# An Antibody Fv Against Fission Yeast Protein C338.12

The target was the uncharacterized protein C338.12 of Schizosaccharomyces pombe: MSQKSYIVQLKDSVDPASMDKIKSDLEASGAKIGHTYDTVFKGFSVSLPENAVDALSAHPEIQHFEPDQEMHTMKKD

The starting binder was an antibody Fv, comprising VH and VL: VH: QVQLVQSGAEVKKPGASVKVSCKAFGYTFALAFLHWVRQAPGQGLEWVGWILSLFDLTRYAQKFQGRVTMTRDTSISTAYMELSRLRSDDTAVYYCARTRKIHHSFDPSWGQGTMVTVSS VL: DIQMTQSPSSVSASVGDRVTIACQASQYIGSYLNWYQQRPGKAPQLLIYAADNLESGVPSRFSGSGSGTDFTLTINSLQPEDFATYYCQQSNYEPTTFGGGTKLEIK

Folding the sequences together gives this model.
Amino acid sequence: MSQKSYIVQLKDSVDPASMDKIKSDLEASGAKIGHTYDTVFKGFSVSLPENAVDALSAHPEIQHFEPDQEMHTMKKD
Amino acid sequence: QVQLVQSGAEVKKPGASVKVSCKAFGYTFALAFLHWVRQAPGQGLEWVGWILSLFDLTRYAQKFQGRVTMTRDTSISTAYMELSRLRSDDTAVYYCARTRKIHHSFDPSWGQGTMVTVSS
Amino acid sequence: DIQMTQSPSSVSASVGDRVTIACQASQYIGSYLNWYQQRPGKAPQLLIYAADNLESGVPSRFSGSGSGTDFTLTINSLQPEDFATYYCQQSNYEPTTFGGGTKLEIK
Repeated sequence: MSQKSYIVQLKDSVDPASMDKIKSDLEASGAKIGHTYDTVFKGFSVSLPENAVDALSAHPEIQHFEPDQEMHTMKKD
Repeated sequence: QVQLVQSGAEVKKPGASVKVSCKAFGYTFALAFLHWVRQAPGQGLEWVGWILSLFDLTRYAQKFQGRVTMTRDTSISTAYMELSRLRSDDTAVYYCARTRKIHHSFDPSWGQGTMVTVSS
Repeated sequence: DIQMTQSPSSVSASVGDRVTIACQASQYIGSYLNWYQQRPGKAPQLLIYAADNLESGVPSRFSGSGSGTDFTLTINSLQPEDFATYYCQQSNYEPTTFGGGTKLEIK
């Protein structure tokens, strides 16, 4: 199975310790954490070995997530 | 193929604890829900709870809340169920079974079952 | 919790017979109803998922029907290996709950 990437948004109420635990649990399970966001909203990008939609949907602190699609965004816009 | 292999039978006295293991093969352990279901001798099936290894996230049936703890070791693809303050009506075969989605049936391949006998 | 009422609790039938087992949920569960066969001394085995979908490898003499609250498992042309106990299970609501079982005895 190929790697699948996601952008994960956590609830605004999540504290740094809880965010760190979520990321640590993901890494212990073989995930690779990319960017972490903690200014406008709280979240991170993550890569997992296969489809994780159902597993990600189960966590009470995850407010929203999307597949991290290959973007055709022009950086020079 | 998916396979779940459980630890061997246990005999316990009332008031003791038991810890049953379920080792998983053939799927990404972290991404599936591993459930525990028990069956008292001559009786039907009763759901105990589940663990999702990815987040160390657990849900327990109300009647077991406070007596059951489900854990896992992702590095060896193994889930554990510990039941404390045992009493005679906890005598049952304990099965592990997998779902990929909460609302779905259990996979065809259940664990073989672990007989836990509680007697004085 | 959703109560699952299964009937009959036991049935005796002959090889070749058609057997029907009913399962009723105490509230609406859509089509999230699954059927299992359990042979003596063995773990349950999935037969039917989502009310009427036959699991891979299960003989076509097994079929499921129903939606909402009333569901049926049918075994056409009963075979000796079908001696077992059958359970329904709703998977729409937590806690997932099972019917009380139907013991099928072959004459």

The site was a largely helical surface, with nonpolar target residues such as L26, A52, A55, L56 and A58 bordered by the acidic E50 and D54. The Fv met it with the three CDR loops of VH. Numbering is sequential along each chain; binder residues carry their chain name, and unprefixed residues belong to the target. All structures and binding effects described here were predicted by computation, not measured.

## CDR-H1 and CDR-H2 on the helical face

The first candidate carried VH S53A, at a CDR-H2 serine that only grazed S29. The change increased predicted affinity, and the candidate became the working design. The alanine remained just as peripheral, but VH R72 gained a salt bridge with D25, so the benefit may have come indirectly, through a small shift of the loop.

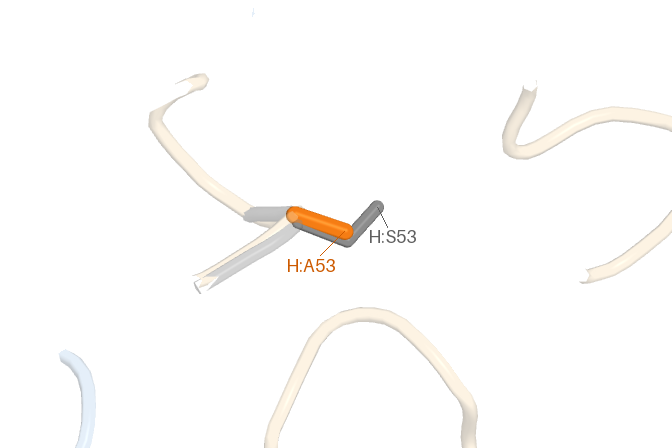
VH S53A, with no target residue near enough to draw; close-ups show the old side chain gray, the new one orange and target residues blue. Dashes in these pictures mark polar contacts in a single prediction; the text counts only contacts that most of the models share.

VH F33K+L54F altered a phenylalanine resting on A58 and a leucine resting on L26. In silico, the pair lowered affinity sharply. No reliable binding geometry emerged. Burying a lysine charge or crowding L26 with a ring could each have been responsible.

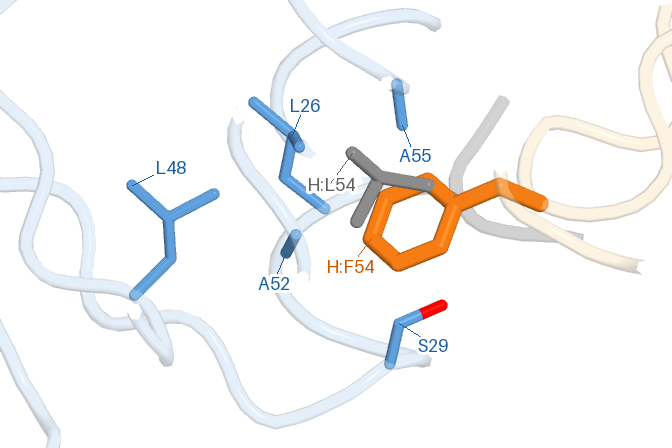
VH L54F among target L26, S29, L48, A52 and A55.

VH L52N replaced the leucine lying against A55. In predicted binding, this variant was severely impaired, and it could not be placed on the target with confidence. Asparagine is close to leucine in size, which suggests that its polar amide was the difficulty opposite an alanine methyl group.

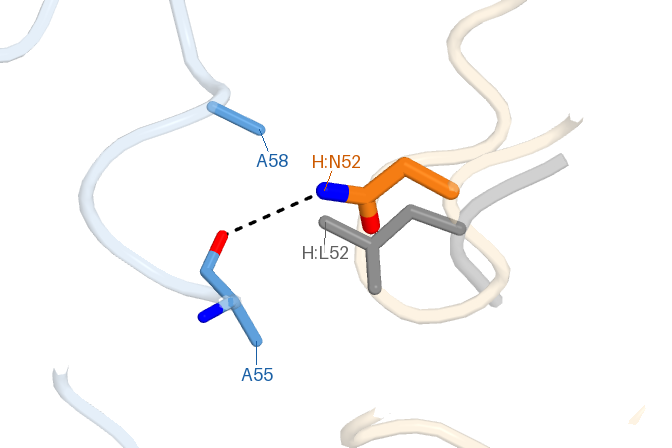
VH L52N beside target A55 and A58.

VH T28N+L57I changed a threonine hydrogen-bonded to E50 and a leucine touching A58 and P60. The pair seemed to leave predicted affinity slightly higher, and both substitutions were kept. VH N28 now bonded to the backbone of S29, and VH I57 lay against A58 and H59. VH F55 reached D25, while the VH R72 salt bridge was lost. This trading of contacts may explain the small gain, which cannot be assigned to either substitution.

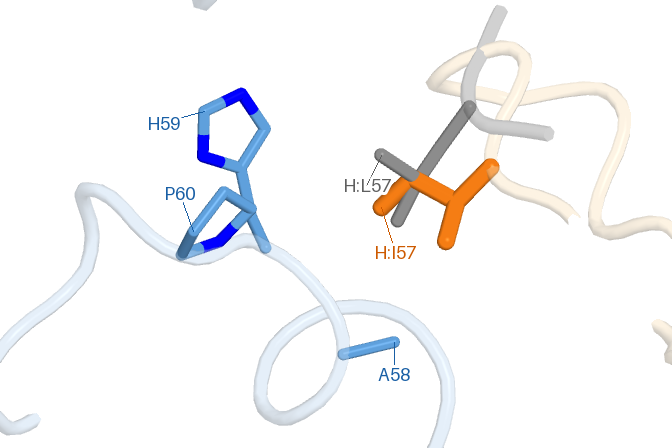
VH L57I beside target A58, H59 and P60.

## The nonpolar patch and its acidic border

VH L54W+R100K involved the leucine on D25 and L26 and a CDR-H3 arginine at the fringe of D54. With this pair, the modelled hold on the target loosened greatly, leaving no dependable pose. Tryptophan may have been too bulky, as suspected for phenylalanine at this position, although neither ring was tried alone.

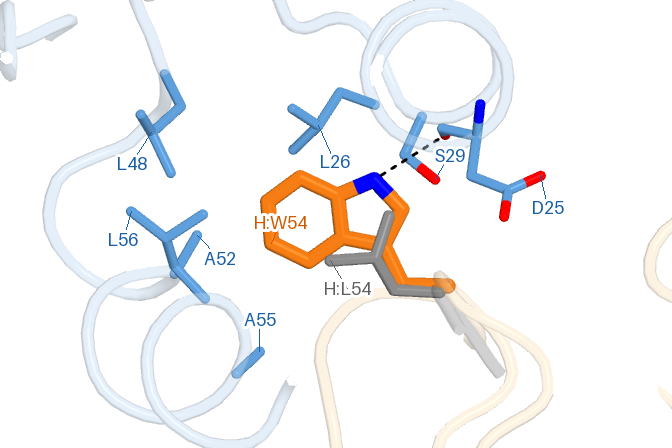
VH L54W among target residues including D25, L26, A55 and L56.

VH L31K+I102D replaced a leucine against E50 and A52 and an isoleucine that brushed D54. The change greatly decreased predicted affinity, and the binding mode became uncertain. Lysine may have covered A52 poorly, or aspartate may have been repelled by D54.

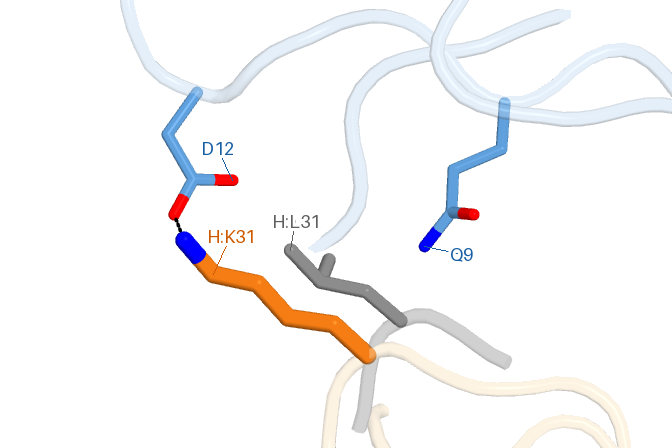
VH L31K near target Q9 and D12, with the earlier binder overlaid on the new pose.

VH I102P changed only that isoleucine at the edge of D54. By calculation, it lowered affinity. Yet the proline packed against D54 and VH N28 gained a hydrogen bond to E50, so the contacts did not explain the loss. Proline's restricted backbone may have strained the loop.

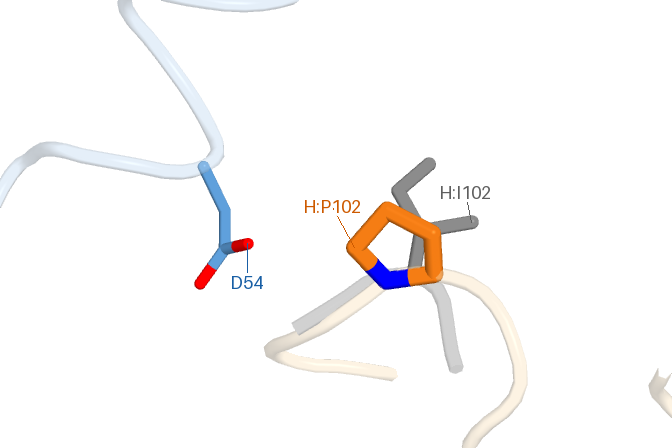
VH I102P beside target D54.

VH N28R+F55S exchanged the asparagine bonded to S29 and the phenylalanine spanning D25, L26, L56 and H59. Predicted binding was badly impaired, with no trustworthy complex. Serine could hardly fill the space of so well surrounded a ring, which is the likelier cause, though the arginine may have contributed.

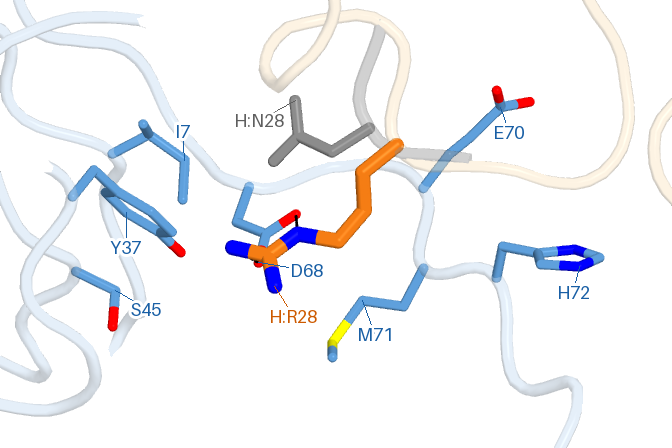
VH N28R near target residues including Y37, D68 and E70, with the earlier binder overlaid on the new pose.

VH R100L+I102R replaced two residues that each made only glancing contact with D54. The pair appeared to leave computed affinity far higher, and it entered the working design. VH L100 settled against N51, the backbone of VH R102 hydrogen-bonded to D54, and VH L54 gained contact with A55. Better seating of the loop seems more plausible than charge pairing, since no salt bridge appeared, but the two substitutions were not separated.

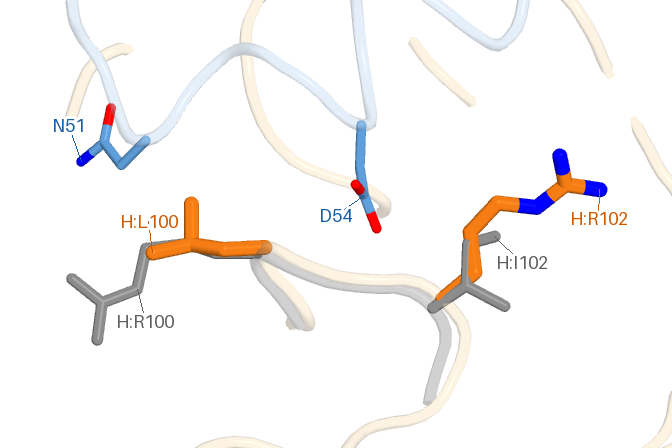
VH R100L+I102R beside target N51 and D54.

## Contacts across the helices and toward S29

VH F33M replaced a ring that by then covered D54, A55 and A58. With methionine, the predicted hold loosened drastically, and no convincing pose remained. As methionine is also nonpolar, the flat, rigid shape of phenylalanine probably mattered as well as its hydrophobicity.

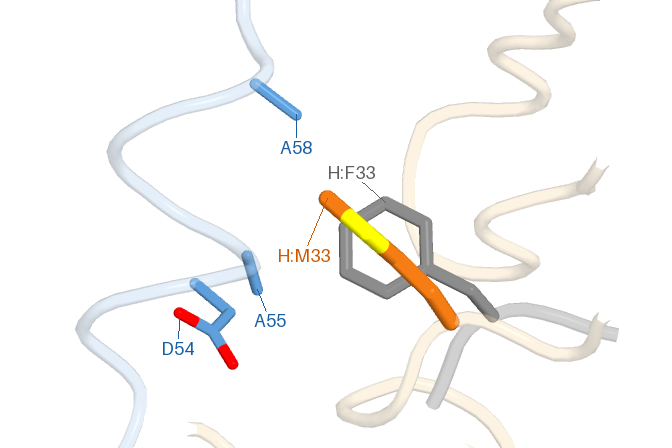
VH F33M beside target D54, A55 and A58.

VH F55H+L100H altered the phenylalanine nestled among I22, D25, L26, L56 and H59, together with the leucine on N51. The change decreased predicted affinity steeply and left the Fv without a well-defined placement. Histidine, though aromatic, may have been too polar for the leucine-lined pocket; the share of the second histidine is unknown.

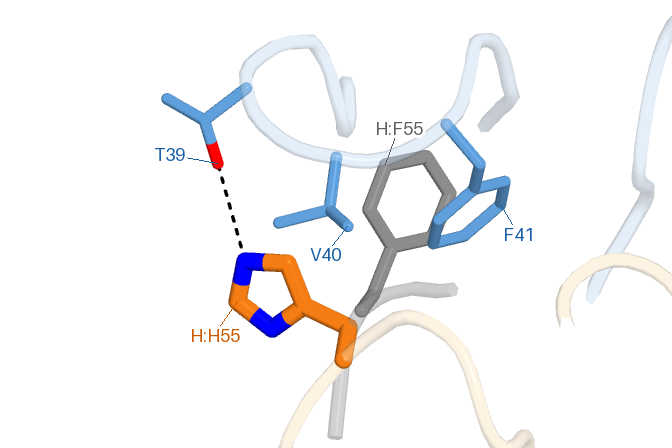
VH F55H near target T39, V40 and F41, with the earlier binder overlaid on the new pose.

VH L31Y replaced a leucine then touching P49 and A52. In silico, it raised affinity, and it was carried forward. Tyrosine kept both contacts, packed against S29, and hydrogen-bonded to both the side chain and the backbone of that serine. It probably suited this spot because its ring preserved the nonpolar cover while its hydroxyl reached polar partners.

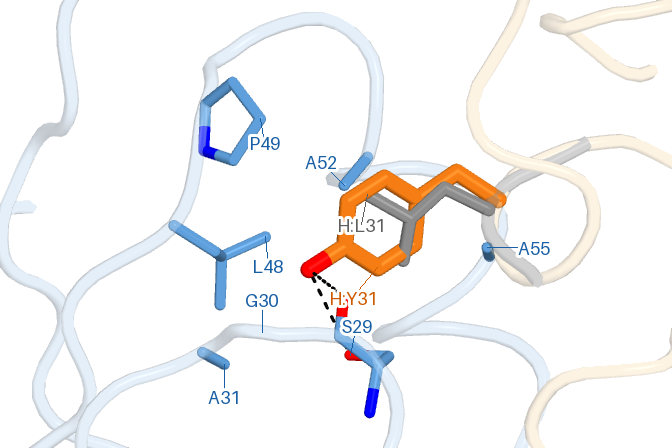
VH L31Y among target residues including S29, P49 and A52.

## The rim at D54 and S29

VH R102D reversed the charge of the residue whose backbone bonded to D54. Modelled binding was impaired. The hydrogen bond survived, but the new carboxylate lay close to that of D54, making repulsion the likely cost. An added contact between VH I57 and A58 did not make up for it.

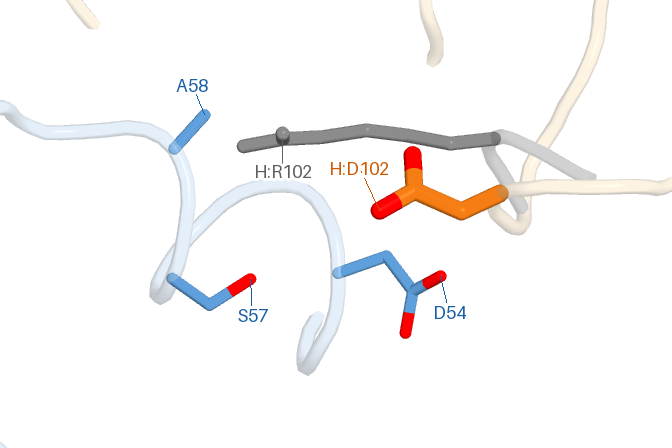
VH R102D beside target D54, S57 and A58.

VH L100T+R102L changed a leucine that now only skimmed N51 and D54, along with the arginine bonded to D54. The pair seemed to leave predicted affinity about where it was, and the working design stood. Threonine was equally peripheral, VH L102 lacked the backbone bond, and VH I57 again met A58. Apparently neither leucine at VH 100 nor that bond was indispensable.

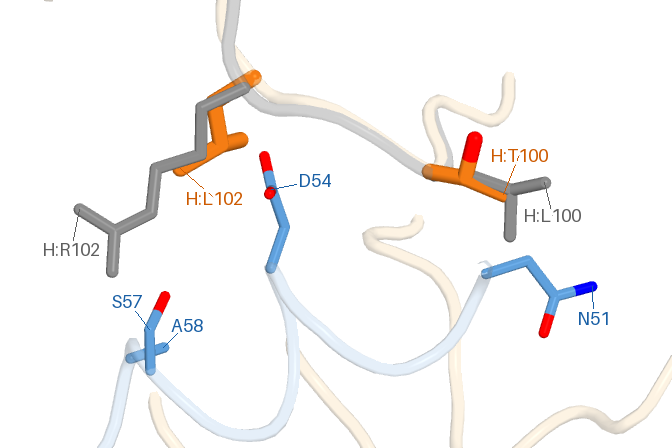
VH L100T+R102L beside target N51, D54, S57 and A58.

VH N28Q lengthened the amide side chain that bonded to the backbone of S29. With it, the computed hold on the target loosened. Glutamine lost the bond and scarcely reached P49, and VH A30 lost its packing against S29, although VH Y31 gained contact with L48. The extra methylene probably carried the amide past its partner.

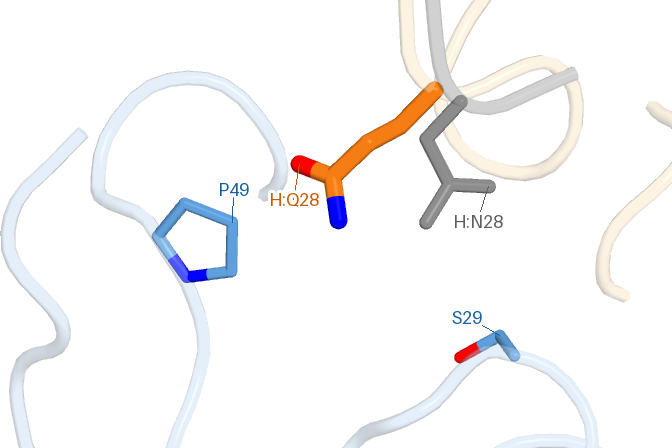
VH N28Q beside target S29 and P49.

VH R102M put a long, neutral side chain in place of the arginine bonded to D54. The change did not appreciably alter predicted affinity and was not adopted. The backbone bond persisted and VH I57 touched A58, suggesting that the positive charge added little.

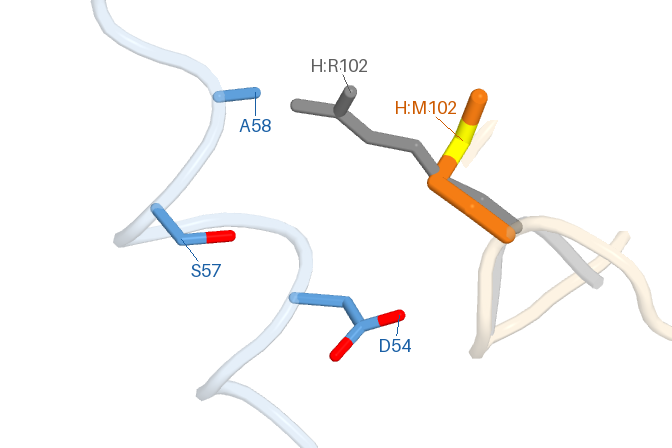
VH R102M beside target D54, S57 and A58.

VH R102V replaced the same arginine at D54 with a short, branched residue. By calculation, affinity hardly moved, and arginine was retained. The backbone bond remained, VH K101 formed a salt bridge with D54, and VH I57 met A58, all without net gain. Side-chain length thus seemed to matter little here.

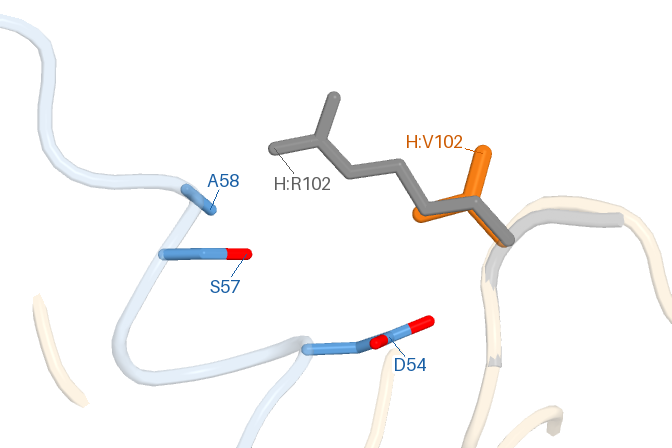
VH R102V beside target D54, S57 and A58.

## The interface as a whole

The best design combined VH T28N+L31Y+S53A+L57I+R100L+I102R with an unchanged VL. It had a confidently modelled interface and was predicted to bind far better than the starting Fv.

Its sequence was: VH: QVQLVQSGAEVKKPGASVKVSCKAFGYNFAYAFLHWVRQAPGQGLEWVGWILALFDITRYAQKFQGRVTMTRDTSISTAYMELSRLRSDDTAVYYCARTLKRHHSFDPSWGQGTMVTVSS VL: DIQMTQSPSSVSASVGDRVTIACQASQYIGSYLNWYQQRPGKAPQLLIYAADNLESGVPSRFSGSGSGTDFTLTINSLQPEDFATYYCQQSNYEPTTFGGGTKLEIK

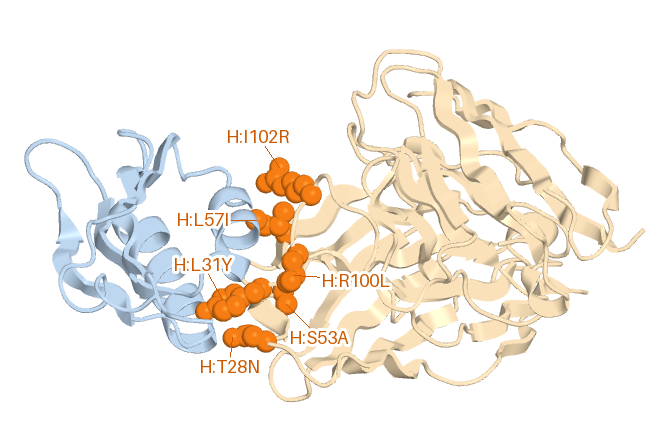
The final complex, with the target pale blue, the binder pale orange and side chains that differ from the start as orange spheres.

The predictions favored a closely fitted nonpolar core: VH F55 in the pocket around L26 and L56, VH F33 across D54, A55 and A58, and the leucines VH L52 and VH L54 against A55. Every candidate that disturbed these four residues, whether by polarity, bulk or loss of a ring, fared far worse, although only VH L52N and VH F33M were tried alone.

Around that core, they favored hydrogen bonds to S29 from a tyrosine at VH 31 and a short amide at VH 28. Alanine was preferred to serine at VH 53, and either leucine or isoleucine served at VH 57. Beside D54, where VH K101 packed, the requirements were looser: leucine or threonine served at VH 100, and arginine, methionine, valine or leucine at VH 102. The residues to avoid at VH 102 were proline and aspartate, the latter probably because it sets a negative charge against the target's own.